Mutating a nanobody against an anti-sigma factor antagonist

The target is an anti-sigma factor antagonist from Phycisphaerae, possibly a single domain of it: MNDRTPLKVTTSDHDGARVLHPQGEIGYQEAPEFRTFVRAAFDAKPRAVVVDLGGVAYMGTPGVATLVEGLQISKRVGIPLVVAAMNDRVRAIFEIARLHTVFKIAASVDEAVKP

The starting binder is a nanobody, numbered sequentially along its chain: QVQLVESGGGLVQAGGSLRLSCAASESIRGLIAVGWFRQAPGPEREFVATIMWSDGDTYYRNSVKGRFTISRDNAKNTVYLQMNNMKPEDTAVYYCAALGVDEDRGYLLKVYWGQGTQVTVSS

Computed backbone of the complex, before any changes:
């Protein structure tokens, strides 16, 4: 397991929006912890949930699946989910997998938190 | 090492057709989807079309819908882009891209890119 970057997730609030800041990689080992943060963000019943992918260097299938589960929660509880600040590598994954057609995407966290 | 090879590019008159092919040198582990991107003179490569490997579902950039068709040959690990009613704005280098598991870091995803093939549409 060479050069793995451990996942660290922090949260912040901005005008009633809850922002998640995962840092590192979101692969098989990291996804369960990330899922916990996503669910907790929706449980707080914010105006919106924002996932800041600016610190996410690499993503695996379980990381993508966790975001899709977040979208399902978003639709069920009526709280918007926005994915923000993807690097080119993660953005290419989203585009090939057609996720850009189903997620709300913002270029920056500042844009994502706007009402 | 997986290599994607595009073919079928060239010069075509406006209103004409071209068919691009993308072949992989070997199977891509955990293949999820294959798509086409293009880059005209300018800074950004843009999405054109994708096909999901599990169910064959397809998605297109709005400006090519109804004119371009992405398809695959299950037996050959080959993906095609049929481009009909071509327009000068379709002129670009077209890149094949495949989303699969990173061979070196199997817990991550990787996009495998081809070298590109030039498509030029004259008016």
């Amino acid at each position: 397991m060479n050069d793995r970057t451990p996942l660290k997730v922090t949260t912040s609030d901005h005008d009633g929006a809850r922002v998640l800041h995962p840092q590192g990689e979101i692969g098989y080992q990291e996804a369960p912890e990330f899922r916990t943060f996503v669910r907790a963000a929706f449980d707080a019943k914010p105006r919106a949930v924002v996932v800041d992918l600016g610190g996410v260097a690499y993503m695996g299938t379980p990381g993508v699946a966790t975001l899709v589960e977040g979208l399902q929660i978003s639709k069920r509880v009526g709280i918007p989910l926005v994915v923000a600040a993807m690097n080119d590598r993660v953005r290419a994954i989203f585009e090939i997998a057609r996720l850009h057609t189903v997620f709300k995407i913002a270029a920056s966290v500042d844009e994502a938190v706007k009402p | 090492q997986v290599q994607l090879v595009e073919s079928g590019g060239g010069l075509v008159q406006a209103g004409g057709s071209l068919r691009l092919s993308c072949a992989a040198s070997e199977s891509i582990r955990g293949l999820i989807a294959v798509g086409w991107f293009r880059q005209a003179p300018g800074p950004e490569r843009e999405f054109v079309a994708t096909i999901m490997w599990s169910d064959g579902d397809t998605y297109y950039r709005n400006s090519v819908k109804g004119r371009f068709t992405i398809s695959r040959d299950n037996a050959k690990n080959t993906v095609y882009l049929q481009m009909n009613n071509m327009k000068p704005e379709d002129t670009a280098v077209y890149y094949c891209a495949a989303l699969g598991v990173d061979e070196d870091r199997g817990y991550l995803l990787k996009v495998y890119w081809g070298q590109g093939t030039q498509v030029t549409v004259s008016s």

Every structure and every effect on binding here is computed rather than measured.

Problem: Is mutating R to N at position 105, in the binder's CDR3 loop, predicted to improve binding, or is it a liability?

Solution: It's a predicted liability, so the starting design remains our baseline. R105 forms a salt bridge with the target's E25, which the shorter, uncharged asparagine cannot reproduce. That may explain the loss, though the variant has no reliable pose to inspect.

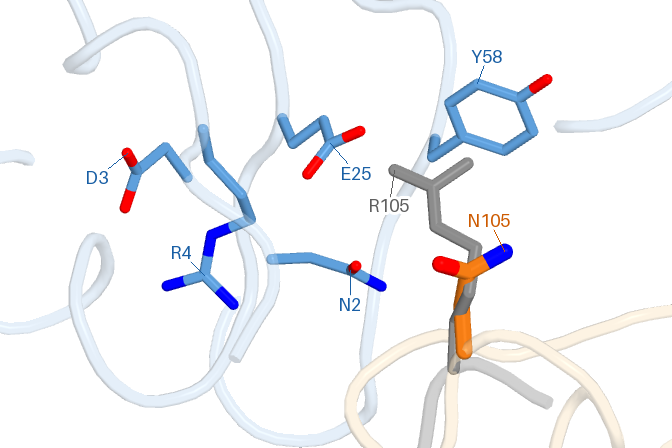
R to N at position 105 near target R4, E25 and Y58, with the old side chain gray, the new one orange and target residues blue. Throughout, dashed lines are the polar contacts of just the one model drawn; the description keeps to bonds found in a majority of the models.

Problem: With L to Y at position 99, also in CDR3, can the variant out-bind the baseline in the prediction?

Solution: No, it falls far short and is dropped. L99 rests against the target's I93 and I96, a hydrophobic patch on a helix. The variant cannot be placed with confidence, perhaps because tyrosine is too bulky here.

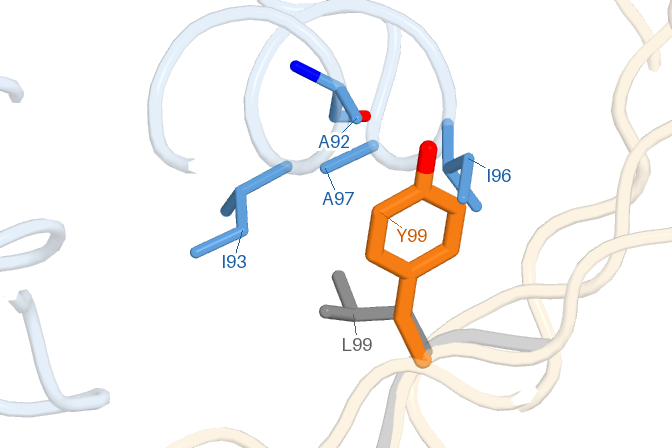
L to Y at position 99, overlaid on the baseline's pose, with target I93 and I96.

Problem: Does L to M at CDR3 position 109 strengthen the binder's modelled hold on the target?

Solution: No, predicted binding stays roughly where it was, and we keep leucine. Methionine preserves the backbone hydrogen bond to target M59 and the contacts with G60, T61 and I93, and also reaches V64. Elsewhere, binder Y59 trades a hydrogen bond to target R98 for contact with H100. A flexible hydrophobic substitute seems acceptable.

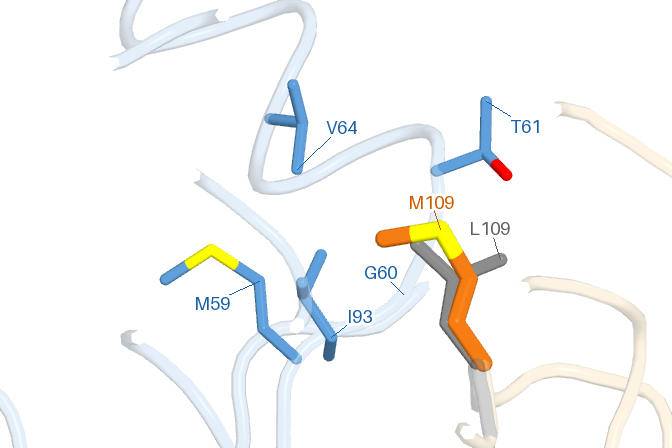
L to M at position 109, with target M59, G60, T61, V64 and I93.

Problem: Do R to F at position 105 and L to I at position 108, both in CDR3, affect predicted binding?

Solution: They seem to: predicted binding weakens, and neither is kept. Phenylalanine cannot replace the salt bridge to target E25, and isoleucine reshapes a side chain that lay against target E25, Y58 and M59. The resulting pose is uncertain, and either mutation could be responsible.

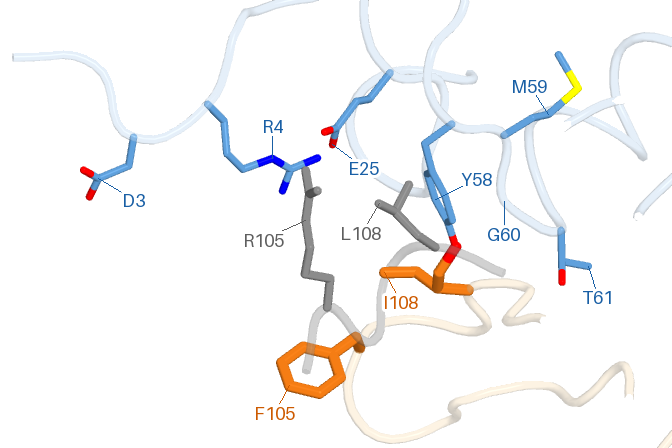
R to F at position 105 and L to I at position 108, with target E25, Y58 and M59.

Problem: Does Y to D at CDR3 position 107 reduce the binder's predicted affinity?

Solution: No, it raises predicted affinity greatly, and this becomes the baseline. Tyrosine merely leaned on the target's R4. Aspartate forms a salt bridge with it, touches target Y28 and hydrogen-bonds to that residue's backbone. These polar contacts probably outweigh the like charges now close together: D107 near target E30, and binder R105 near target R4.

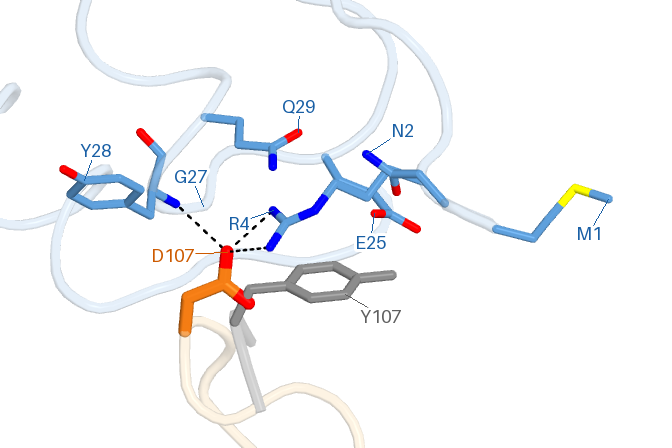
Y to D at position 107, with target R4, G27 and Y28.

Problem: With D107 in place, is L to Y at position 99 expected to improve binding, or is it a liability?

Solution: It's a severe predicted liability, and we discard it. Leucine still meets target I93 and I96, while tyrosine again leaves the pose unresolved. The gain elsewhere in CDR3 does not appear to make an aromatic ring welcome here.

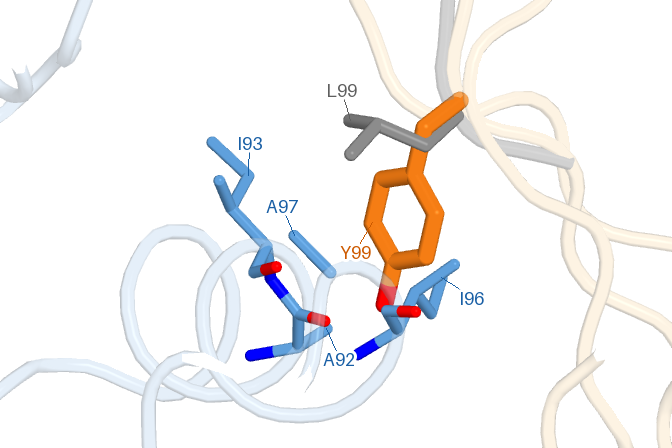
L to Y at position 99, superimposed on the baseline's pose, with target A92, I93 and I96.

Problem: Can a variant with T to V at CDR2 position 58 and R to Q at position 105 out-bind the baseline in the model?

Solution: No, it falls well short, so both are dropped. Binder T58 only grazed target R98, and valine makes no lasting contact. Q105 loses the salt bridge to target E25 and just brushes R4. The lost bridge is a plausible cause, but this step cannot separate the mutations.

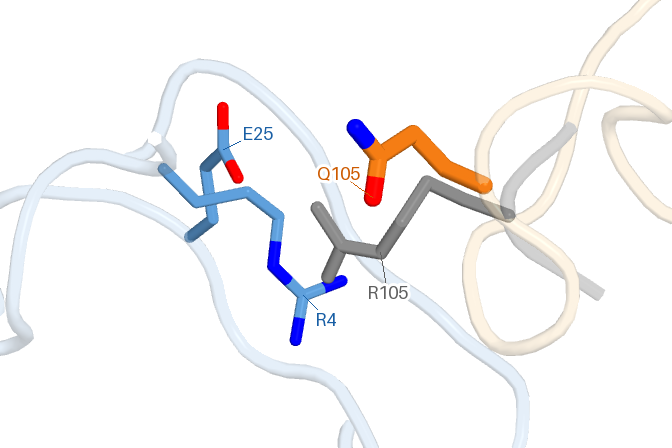
R to Q at position 105, with target R4 and E25.

Problem: Does L to R at position 108 strengthen the binder's predicted grip?

Solution: No, predicted binding gets weaker, and leucine stays. Arginine retains leucine's contact with target Y58 and adds a salt bridge to E25, but binder D107 loses its hydrogen bond to the target's Y28 backbone. A new charge pair may not repay disturbing a neighbor.

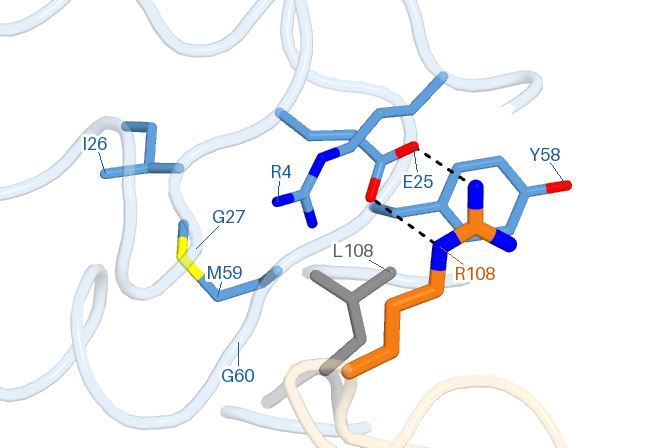
L to R at position 108, with target E25 and Y58.

Problem: Does A to F at position 33, in CDR1, affect how the binder is predicted to bind?

Solution: It seems to: predicted binding weakens sharply, so alanine stays. Its small methyl group touches target I96, and a phenyl ring probably finds no room there. No dependable pose emerges to confirm this.

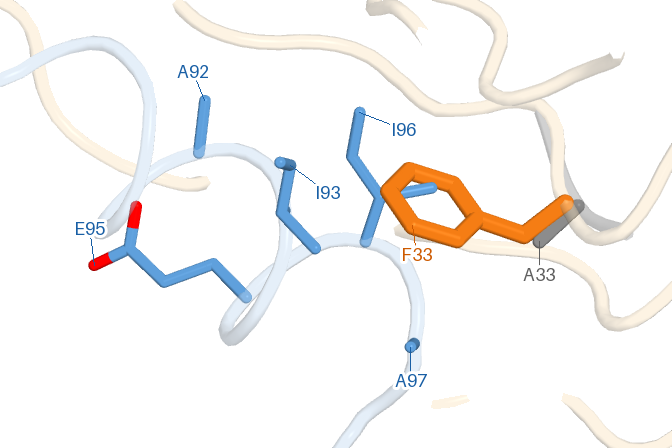
A to F at position 33, overlaid on the baseline's pose, with target I96 and A97.

Problem: Does L to S at position 108 reduce the computed affinity?

Solution: Yes, it reduces computed affinity greatly and is rejected. Leucine lies against the target's Y58, and small, polar serine offers little surface to such a ring. The pose is uncertain, but lost hydrophobic contact is a reasonable inference.

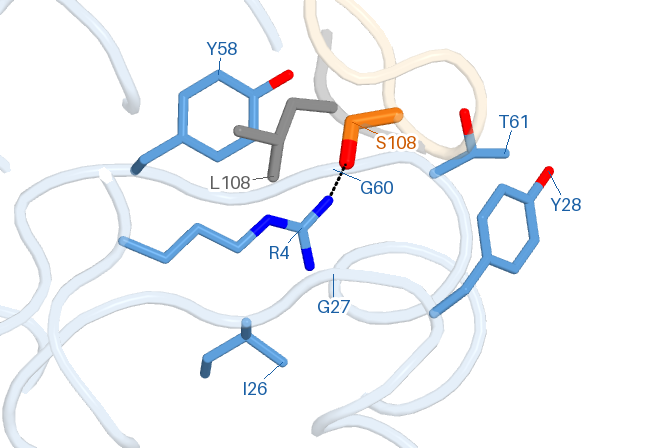
L to S at position 108, with target Y58, G60 and T61.

Problem: Are T to I at CDR2 position 50 and D to S at position 107 predicted to improve binding, or are they a liability?

Solution: Together they're a major predicted liability, and the baseline stands. Isoleucine lacks the hydroxyl with which T50 hydrogen-bonds to the target's I96 backbone, and serine lacks the charge that pairs D107 with target R4. Either loss could matter, and the variant has no trustworthy pose.

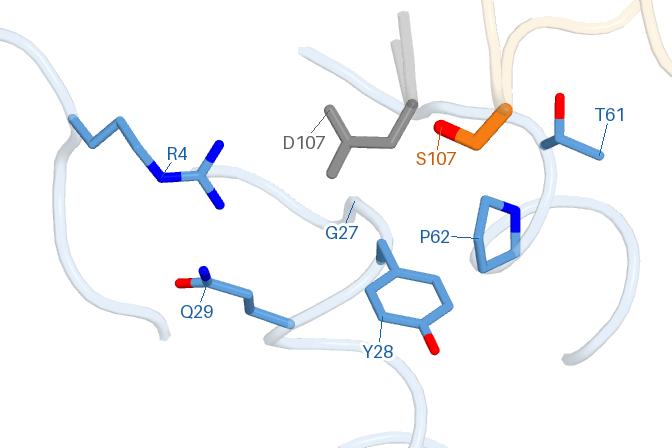
D to S at position 107, with target R4 and Y28.

Problem: With L to P at position 109, can the variant out-bind the baseline in the prediction?

Solution: No, it falls far short and is set aside. L109 touches target G60 and I93 and bonds backbone to backbone with M59. Proline has no amide hydrogen and restricts the backbone, which could disrupt this pairing, although its placement remains unresolved.

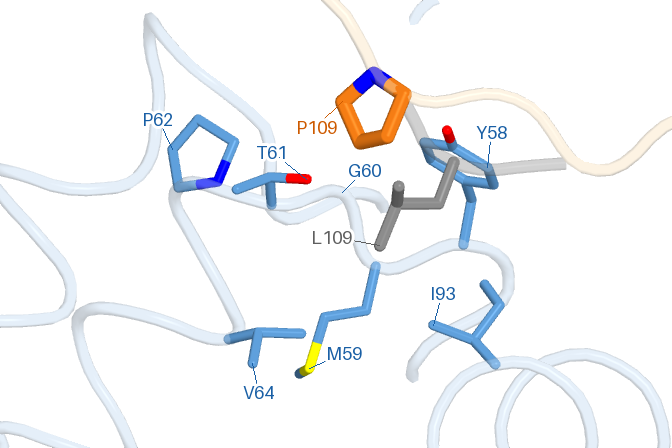
L to P at position 109, with target M59, G60 and I93.

Problem: Do D to E at CDR2 position 57 and L to I at position 99 strengthen the modelled hold?

Solution: No, modelled binding gets much weaker, and neither carries forward. Glutamate lengthens the side chain that forms a salt bridge with target R98, while isoleucine moves the branch point of the one touching I93 and I96. Without a convincing pose we cannot assign blame, but even conservative swaps can be costly.

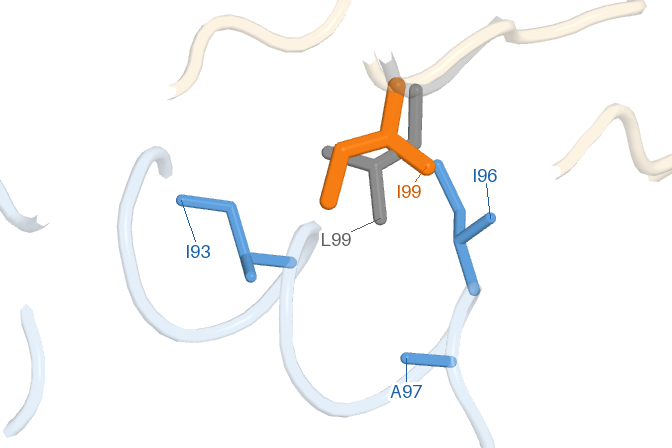
L to I at position 99, with target I93, I96 and A97.

Problem: Does L to Y at position 109 affect predicted binding?

Solution: It seems to: predicted binding drops steeply, and we retain leucine. The variant cannot be positioned reliably. Since methionine was tolerated, the site by target G60 and I93 may accept a flexible hydrophobic chain more readily than a rigid ring.

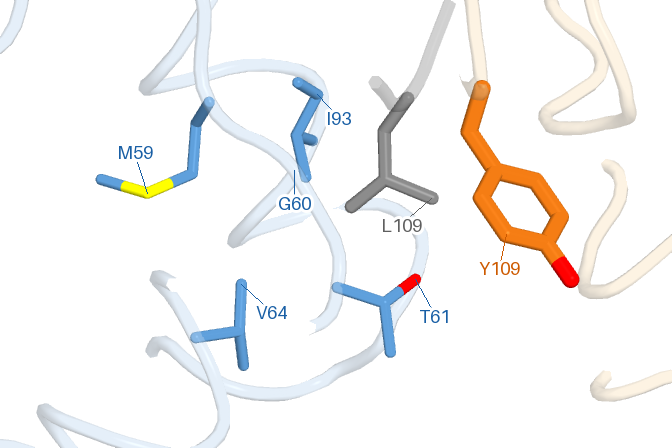
L to Y at position 109, laid over the baseline's pose, with target M59, G60 and I93.

Problem: Do M to R at CDR2 position 52 and K to I at CDR3 position 110 reduce the expected affinity?

Solution: No, they raise expected affinity, and both enter the baseline. M52 touched target A97 and R98, whereas arginine puts a like charge near R98. Position 110 has no persistent target contact before or after. The mutated residues' contacts do not explain the gain, and neither earns credit alone. Binder D107 does acquire a backbone hydrogen bond to target T61, suggesting that CDR3 settles differently.

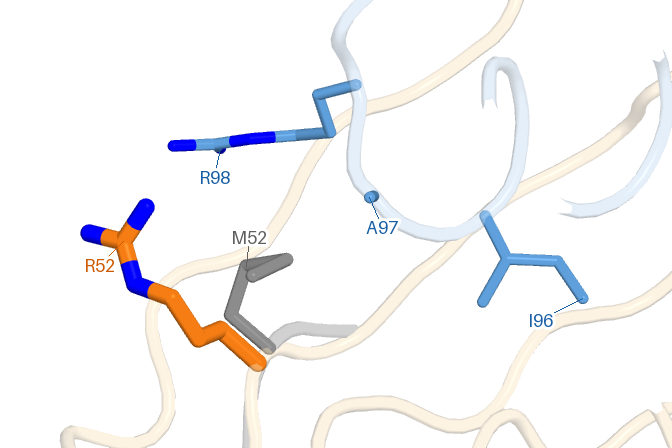
M to R at position 52, with target I96, A97 and R98.

Problem: Is D to Y at position 107 predicted to improve binding, or is it a liability?

Solution: It improves predicted binding and joins the baseline, restoring the original residue. By now D107 has lost its salt bridge to target R4 but remains near the negative E30. Tyrosine removes that repulsion, keeps the backbone bond to T61, and lies against Y28 and P62. Binder G106 gains a backbone bond to target Y28, and V101 reaches T61. Which residue suits position 107 apparently depends on how the loop sits.

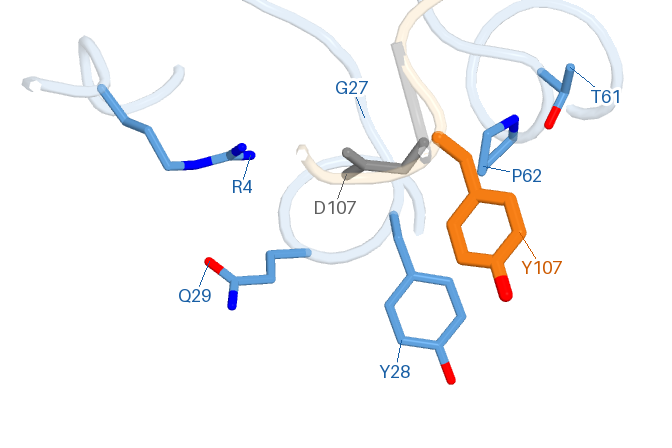
D to Y at position 107, with target Y28, T61 and P62.

Problem: Can a variant with L to S at position 108 and L to Y at position 109 out-bind this baseline in the model?

Solution: No, it falls far short and is discarded. S108 hardly reaches target Y58. Y109 touches G60, T61, V64 and I93, but a hydrogen bond involving target Y58 replaces the backbone pairing with M59. Binder G106 loses its bond to target Y28, and Y107 leaves P62. Each mutation was unfavorable alone earlier, so both may contribute.

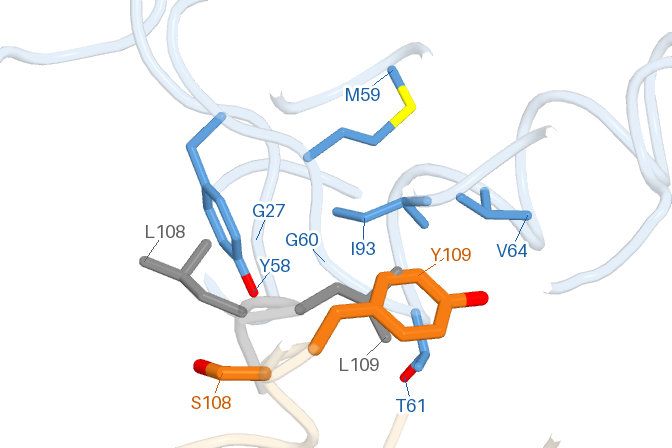
L to S at position 108 and L to Y at position 109, with target Y58, M59 and I93.

Problem: Do T to V at position 50 and L to K at position 99 strengthen the predicted hold?

Solution: No, predicted binding gets far weaker, and the baseline is unchanged. Valine mimics threonine's shape but cannot hydrogen-bond to the target's I96 backbone, and lysine brings a charge to the hydrophobic I93 and I96. Either could be costly, and no credible pose is available.

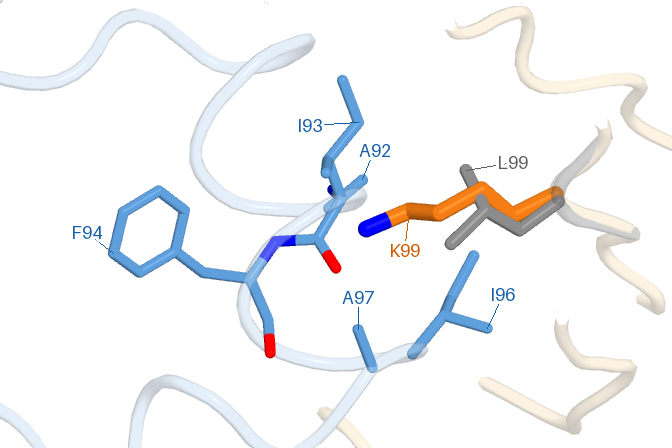
L to K at position 99, overlaid on the baseline's pose, with target I93 and I96.

Problem: Does L to V at position 99 affect computed binding?

Solution: It seems to: computed binding weakens, so leucine stays. Valine still touches target I93 and I96, but binder V111 loses I96, while F37 gains A92. The shorter side chain probably fills this patch less well.

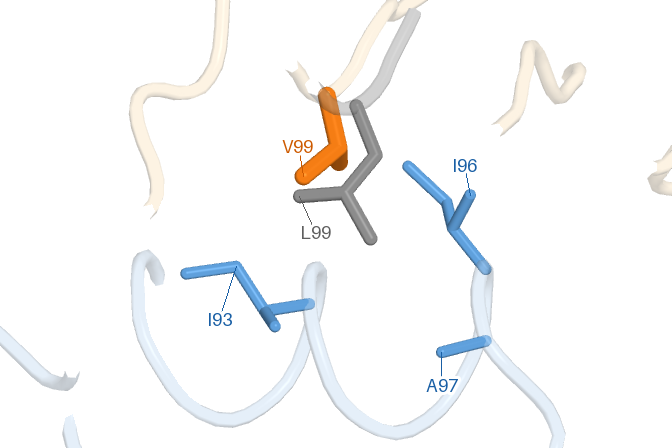
L to V at position 99, with target I93, I96 and A97.

The best design overall carries M to R at position 52 and K to I at position 110, with Y107 restored, and is predicted to bind far better than the start: QVQLVESGGGLVQAGGSLRLSCAASESIRGLIAVGWFRQAPGPEREFVATIRWSDGDTYYRNSVKGRFTISRDNAKNTVYLQMNNMKPEDTAVYYCAALGVDEDRGYLLIVYWGQGTQVTVSS

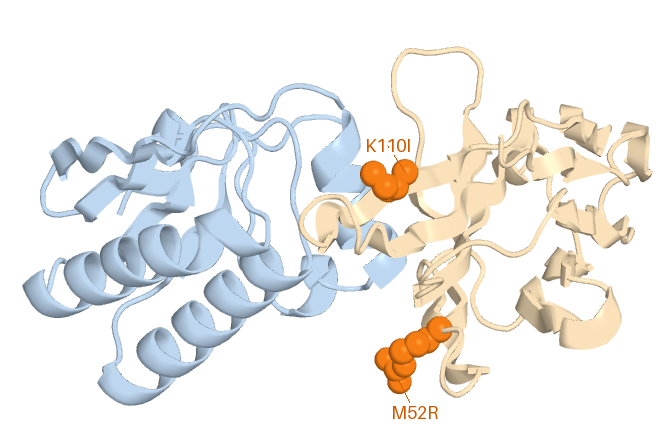
The final complex, with the target pale blue, the binder pale orange and side chains that differ from the start as orange spheres.

What does this target want? The predictions favor hydrophobic cover for its helix around I93 and I96, supplied by binder F37, L99, L109 and V111, with leucine preferred at position 99. Binder T50 offers a hydroxyl to the target's I96 backbone, and D57 offers a negative charge to R98, though neither was tested alone.

Along CDR3, the predictions favor backbone pairing of binder G106, Y107 and L109 with target Y28, T61 and M59, respectively. They prefer leucine at position 108 against target Y58, and leucine or methionine at 109. Position 107 suits aspartate when it can reach target R4, and tyrosine once R52 and I110 are present. Those two are favored as a pair, for reasons that remain unclear.

The predictions argue against aromatic rings at binder positions 33, 99 and 109, proline at 109, and serine or arginine at 108. Every variant replacing R105 also fared worse, although its salt bridge to target E25 is absent from the final model.